The target is a VOC domain-containing protein from the Terrabacteria group.

Target sequence: MTVPALNSVAWFEFGTDQPEKVKEFYGELFDWRYVLNTNTPGVTYHSVMTPGAQQPTGGVWESEGKFPNYAIFHVLVQDVAATVKRAGELGAKVLMEPASDSAGFTFARLQDTAGNHFGVFSVPAP

Starting minibinder sequence: PTFEEFLEAVGGDADKAYQLLIDAFARMRAKEYDLYDEVFAELGDEDSDEVEEEFLKRWLAEYAR

Here is the predicted structure of the unmutated complex.
């Protein structure tokens, strides 16, 4: 079993108002498969199984048109706040300041110096 | 923490570790859903740029706490 390394792309995410079209397109093109997440009532979210993966590699969020469509990657980091600070020193914009959920995952969203959006996250401390 | 440390913390159960990760990403989206509905109800659908700006402001205030 191989797990993501720190500073690697560990997750990708689509946000879309047309999740069935997205799932059909990439499913037909690359043989991706999808599993509906049932633990988050009120949110339609599918995890993505790419060929050869033992675990999901990304997600598809149904946004209902409430947010512009996107496809971004997320990097696993040791410390989101420190990464956001360093990214700012390199010229990035912070689109979403570090925020933690109830399980201890921390997320931020950034815009690089060329205008591309990406995310960073950390997993809960033991 | 490293993903290996997180995996060890959940007993080496990769299915559980990834389910927790999926839930965390989805929970983040659930909060965005609720906030967008609140802003939309206040501002209406006539000015989508203003709705998006206000949504981002409130999302940052709510989620960054």
């Amino acid at each position: 079993m191989t797990v993501p390394a720190l500073n690697s792309v560990a997750w990708f995410e689509f946000g879309t108002d047309q999740p069935e079209k997205v799932k059909e397109f990439y499913g037909e093109l690359f043989d991706w498969r999808y599993v509906l997440n049932t633990n988050t009532p009120g949110v339609t979210y599918h995890s993505v199984m790419t060929p050869g993966a033992q675990q999901p590699t990304g997600g598809v969020w149904e946004s209902e048109g409430k947010f512009p469509n996107y496809a971004i990657f997320h990097v696993l980091v040791q410390d989101v706040a420190a990464t956001v600070k360093r990214a700012g020193e390199l010229g990035a914009k912070v689109l979403m300041e570090p925020a933690s959920d109830s399980a201890g995952f921390t997320f931020a969203r950034l815009q690089d110096t060329a205008g591309n959006h990406f995310g960073v996250f950390s997993v809960p401390a033991p | 923490p490293t993903f290996e440390e997180f995996l060890e913390a959940v007993g080496g159960d990769a299915d559980k570790a990834y389910q927790l990760l999926i839930d965390a990403f989805a929970r983040m989206r659930a909060k965005e859903y609720d906030l967008y509905d609140e802003v939309f109800a206040e501002l209406g659908d006539e000015d989508s740029d203003e709705v998006e700006e206000e949504f981002l402001k409130r999302w940052l205030a709510e989620y960054a706490r």

Every structure and effect described here comes from computational prediction, not from measurement.

The first step, valine in place of Ala30 in the binder's second helix, is predicted to leave the stability of the complex about the same. Either side chain rests against target Val43, and the added bulk finds no new partner. The starting design remains the reference, the best variant so far, on which each mutation is made and judged.

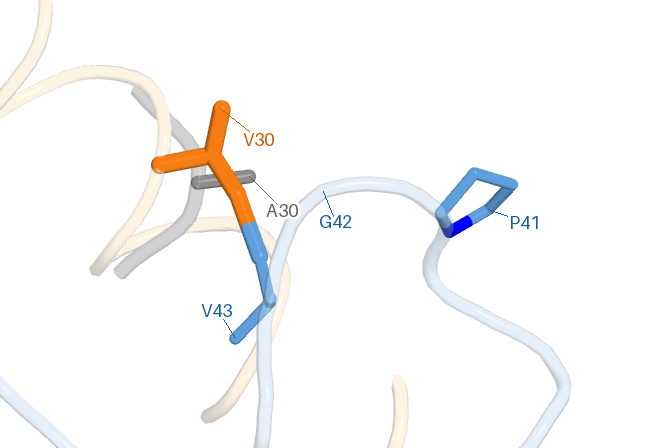
Valine (orange) in place of binder Ala30 (gray), with target Pro41, Gly42 and Val43 in blue. The close-ups each come from a single predicted structure, whose polar contacts are dashed; only those that persist from model to model count as bonds in the text.

Leucine in place of Ile22, in the same helix, also has little predicted effect and is not kept. Leucine preserves the packing against target Trp11, Asn37, Tyr45 and Ser47, giving up Pro56 at no evident cost.

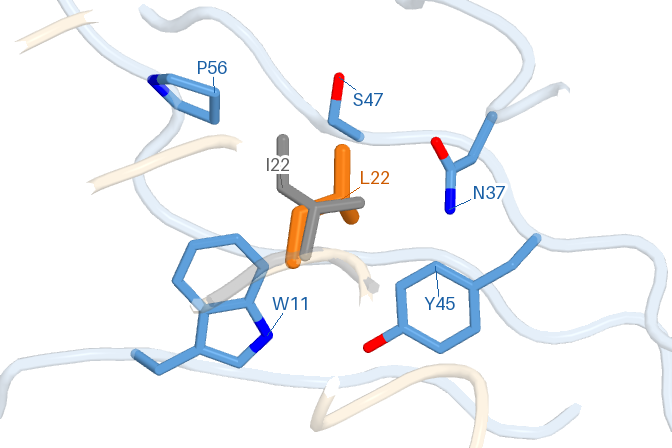
Leucine in place of binder Ile22, with target Trp11, Asn37, Tyr45, Ser47 and Pro56.

In the first helix, isoleucine in place of Phe3 is predicted to destabilize the complex. The phenyl ring spans target Val3, Pro4, Leu76 and Val123, whereas isoleucine reaches only Val3 and Leu76. This nonpolar patch seems too broad for the smaller side chain, and phenylalanine stays.

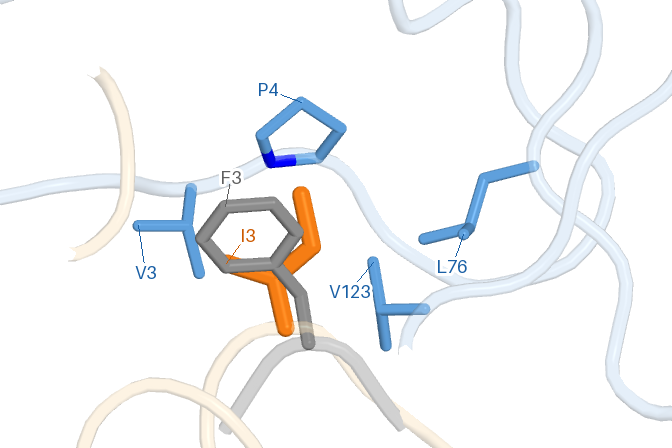
Isoleucine in place of binder Phe3, with target Val3, Pro4, Leu76 and Val123.

Leucine in place of Tyr33, in the second helix, is predicted to stabilize the complex. Tyrosine lies against target Trp61, Ser63, Glu64 and Lys66, with hydrogen bonds to Glu64 and the Glu62 backbone. Leucine drops the glutamate contacts, keeps the rest and adds target Val43. Nearby, binder Arg27, Met28 and Glu32 gain contact with target Thr40, Ala99 and Phe67, respectively. A compact nonpolar fit may be worth more here than hydrogen bonds that compete with water. This variant becomes the reference.

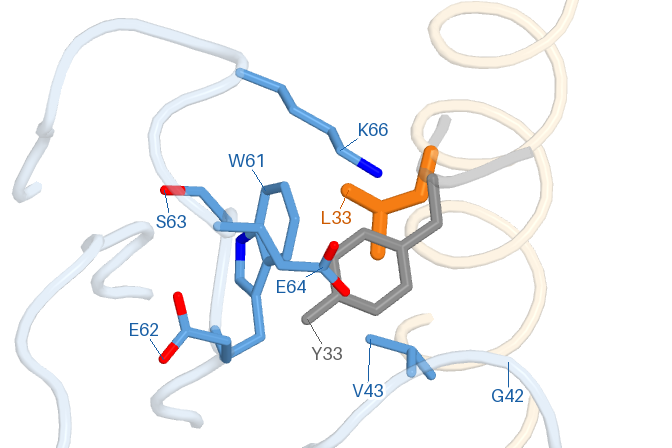
Leucine in place of binder Tyr33, with target Val43, Trp61, Glu62, Ser63, Glu64 and Lys66.

The next step, methionine in place of the adjacent Glu32, is predicted to destabilize the complex and is set aside. Methionine still touches target Phe67 but trades Met96 for Arg109. Farther along the helix, binder Ile22 loses target Asn37, Ser47 and Pro56 while other contacts form, suggesting that the helix sits less favorably.

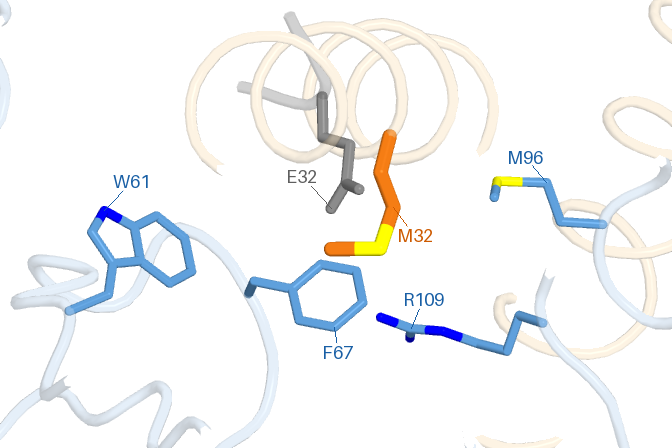
Methionine in place of binder Glu32, with target Trp61, Phe67, Met96 and Arg109.

With phenylalanine in place of Leu33, the prediction is a less stable complex. Like the original tyrosine, the ring touches target Glu64 and misses Val43. Both aromatic residues thus fall behind leucine, which points to the ring's size or shape more than to the hydroxyl group. Leucine is retained.

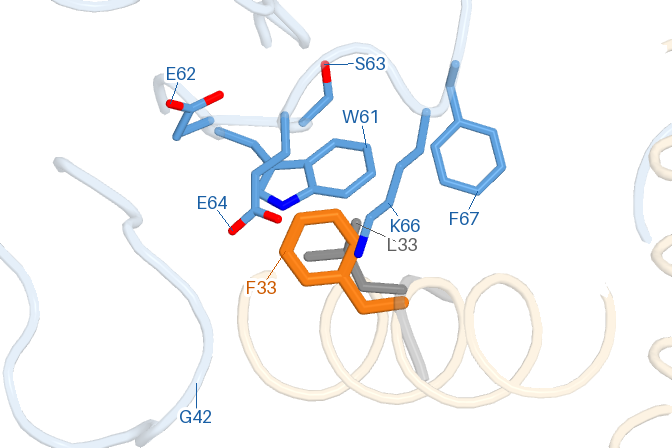
Phenylalanine in place of binder Leu33, with target Trp61, Ser63, Glu64 and Lys66.

Tryptophan in place of Tyr18, early in the second helix, is predicted to be neutral. The larger ring keeps target Gln55 and Pro56 and extends to Val3 and Pro4. The wider coverage brings no clear benefit, so the reference stands.

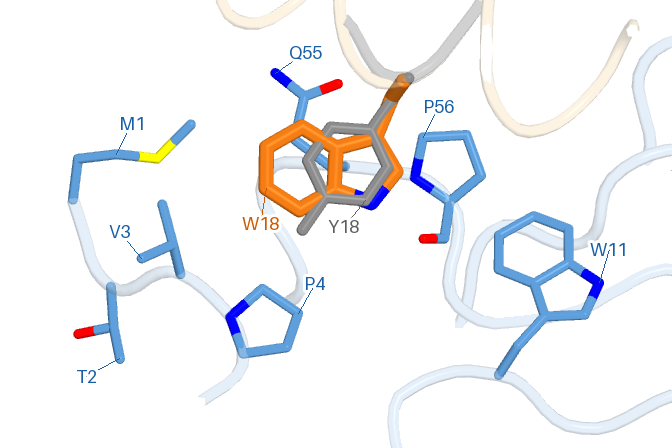
Tryptophan in place of binder Tyr18, with target Val3, Pro4, Gln55 and Pro56.

Leucine in place of Arg27, midway along that helix, leaves predicted stability essentially unchanged and is not adopted. Packing against target Thr40 survives, but the salt bridge to Asp101 disappears. That ion pair may contribute little, or new contacts elsewhere, such as binder Ala30 with target Gly42, may offset its loss.

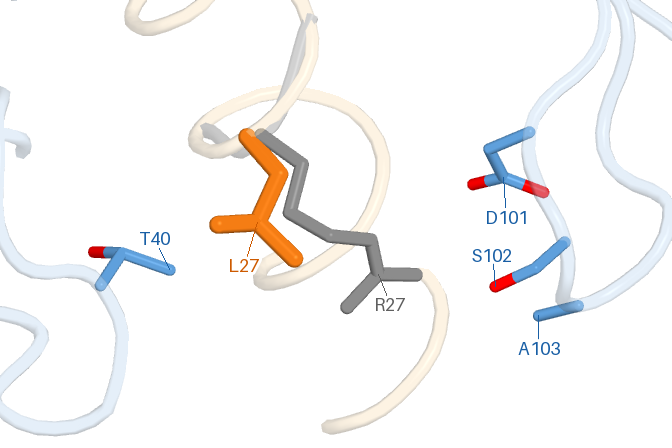
Leucine in place of binder Arg27, with target Thr40, Asp101, Ser102 and Ala103.

Later in the second helix, isoleucine in place of Tyr36 is predicted to destabilize the complex. Tyrosine lies against target Lys66 and Phe67, while isoleucine holds only Lys66, and binder Glu32 also parts from Phe67. The shorter, branched side chain probably cannot cover this target loop as the ring does. Tyrosine stays.

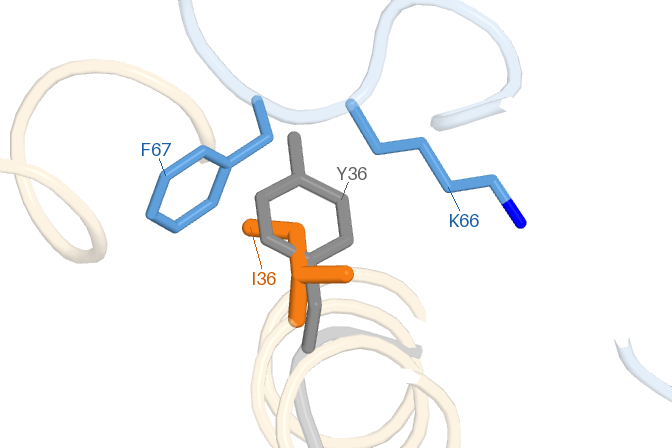
Isoleucine in place of binder Tyr36, with target Lys66 and Phe67.

Serine in place of Ala64, in the binder's tail, is predicted neither to stabilize nor to destabilize the complex. Packing against target Glu97 gives way to a hydrogen bond with the Pro98 backbone. The exchange appears even, and the mutation is not carried forward.

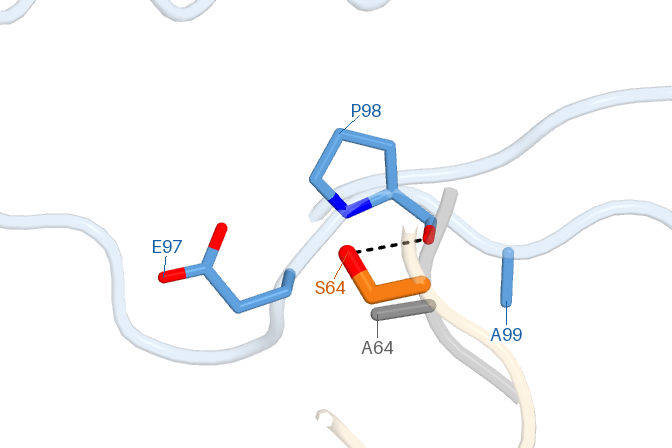
Serine in place of binder Ala64, with target Glu97, Pro98 and Ala99.

For leucine in place of Ala24, in the second helix, the predicted result is destabilization. Alanine's methyl group sits against target Phe105 and Phe107, whereas leucine meets Asp101 and Phe105. Binder Phe25 also loses target Phe107, and binder Met28 loses target Ala99 and Asp101. The extra bulk likely props the helix away from these strands, so alanine remains.

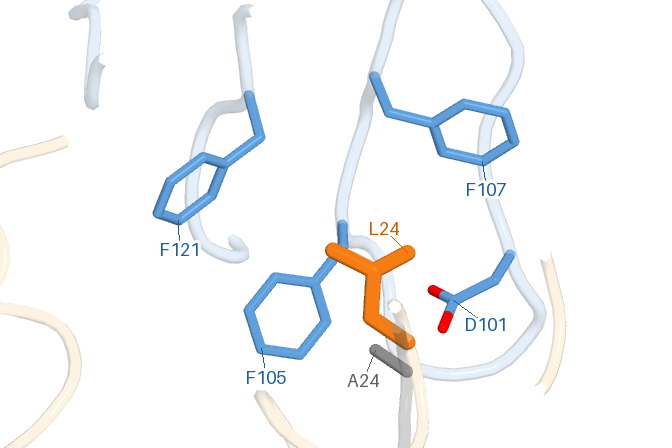
Leucine in place of binder Ala24, with target Asp101, Phe105, Phe107 and Phe121.

One turn earlier, methionine in place of Leu21 makes no appreciable difference to predicted stability. Both residues nestle among target Trp11, Phe105 and Phe121, an aromatic cluster that seems to accept either nonpolar shape. The reference keeps leucine.

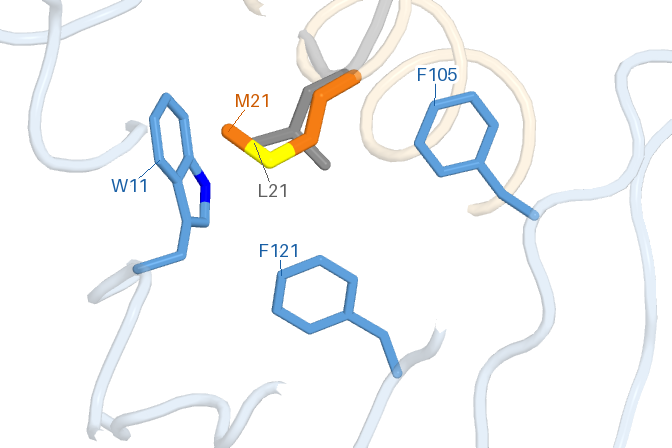
Methionine in place of binder Leu21, with target Trp11, Phe105 and Phe121.

Tyrosine in place of Asp47, in the loop between the second and third helices, is predicted to stabilize the complex. Aspartate has no lasting contact with the target, but tyrosine lies against its Lys66, Phe67 and Pro68. Binder Phe40 also gains target Lys66, although binder Glu32 and Phe55 lose target Phe67. Aromatic rings pack well against phenylalanine and proline, which plausibly explains the gain. This variant is the new reference.

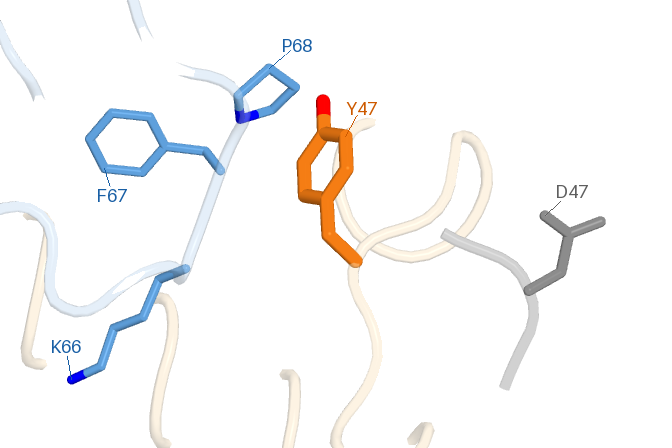
Tyrosine in place of binder Asp47, with the old binder overlaid on the new pose beside target Lys66, Phe67 and Pro68.

Valine in place of Ile22 is neutral in the prediction and is not kept. Though smaller, valine still reaches target Trp11, Asn37, Tyr45, Ser47 and Pro56. Together with the earlier leucine variant, this suggests a site tolerant of different branched aliphatic residues.

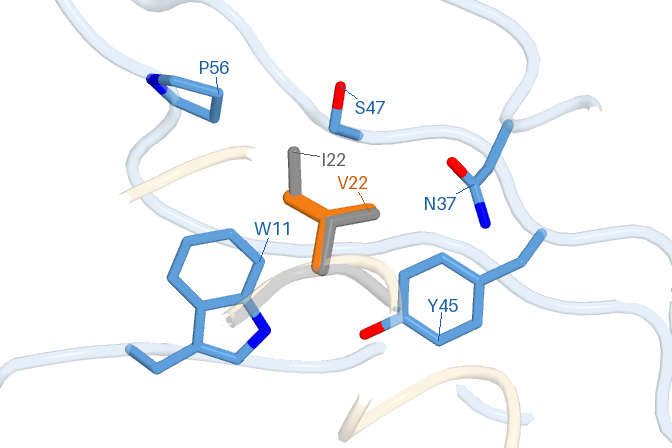
Valine in place of binder Ile22, with target Trp11, Asn37, Tyr45, Ser47 and Pro56.

With serine in place of Ala9, in the first helix, the complex is predicted to be about as stable as before. Alanine touches target Pro126 and serine has no persistent partner, so this contact appears dispensable. The reference is unchanged.

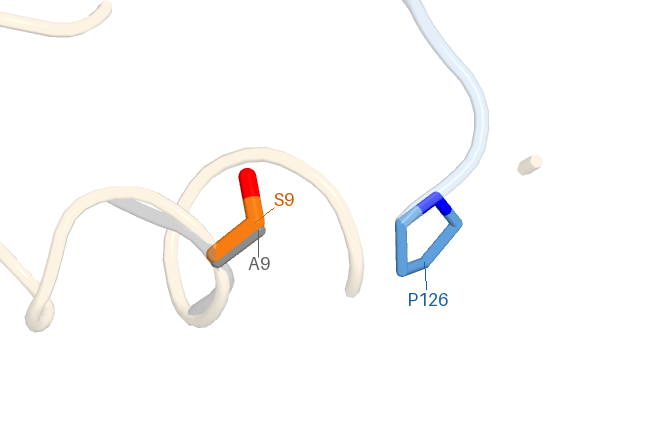
Serine in place of binder Ala9, with target Pro126.

Asparagine in place of Leu60, in the third helix, is predicted to stabilize the complex. Leucine simply rests against target Glu97; asparagine keeps that contact and adds hydrogen bonds to the backbone of Leu95 and Glu97. An amide can both donate and accept such bonds, which suits the exposed backbone of a strand. This presumably outweighs what binder Trp59 loses, namely its own bond to the target's Glu97 backbone and its contact with Ala99. The mutation is kept.

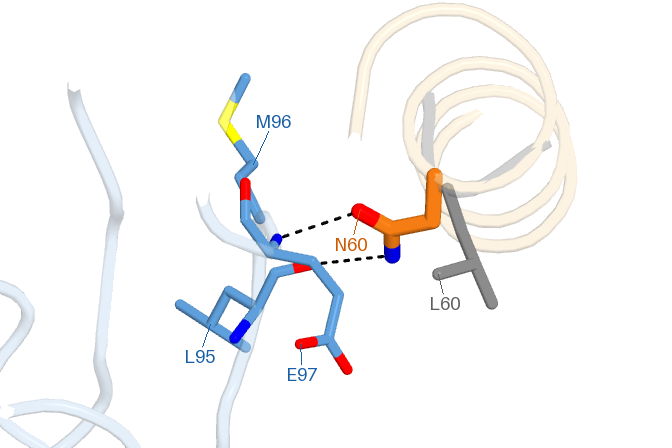
Asparagine in place of binder Leu60, with target Leu95, Met96 and Glu97.

The best design of the series combines Leu33, Tyr47 and Asn60. Its interface is modelled with confidence, and its complex is predicted to be far more stable than that of the starting design.

Final sequence: PTFEEFLEAVGGDADKAYQLLIDAFARMRAKELDLYDEVFAELGDEYSDEVEEEFLKRWNAEYAR

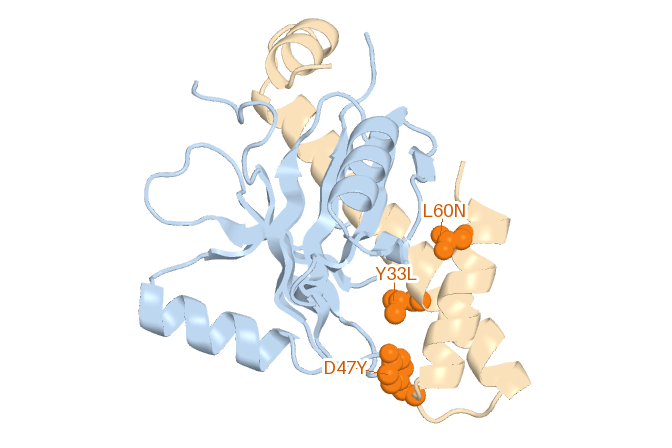
The whole final complex, with the target pale blue, the binder pale orange, and binder Leu33, Tyr47 and Asn60 as orange spheres.

Against this target, the predictions favor a helix whose nonpolar face covers target Trp11, Tyr45, Phe105, Phe107 and Phe121. Binder positions 21, 22, 24 and 25 form that face. Leucine or methionine serves at 21, and isoleucine, leucine or valine at 22, while 24 does better with a small alanine. Binder Phe25 is central in the model, and binder Arg29 and Asp37 form salt bridges with target Glu13 and Lys66, but no step tests them.

Around this core, the favored binder has an aromatic ring at position 3 for the patch around target Leu76, leucine at 33 beside target Val43 and Trp61, and tyrosines at 36 and 47 against the target's Phe67 loop. Asparagine at 60 pairs with the target's strand backbone. The predictions argue against leucine's bulk at binder position 24, a ring at 33, isoleucine at 3 or 36, and methionine in place of Glu32, and they are indifferent to the mutations tried at 9, 18, 27, 30 and 64.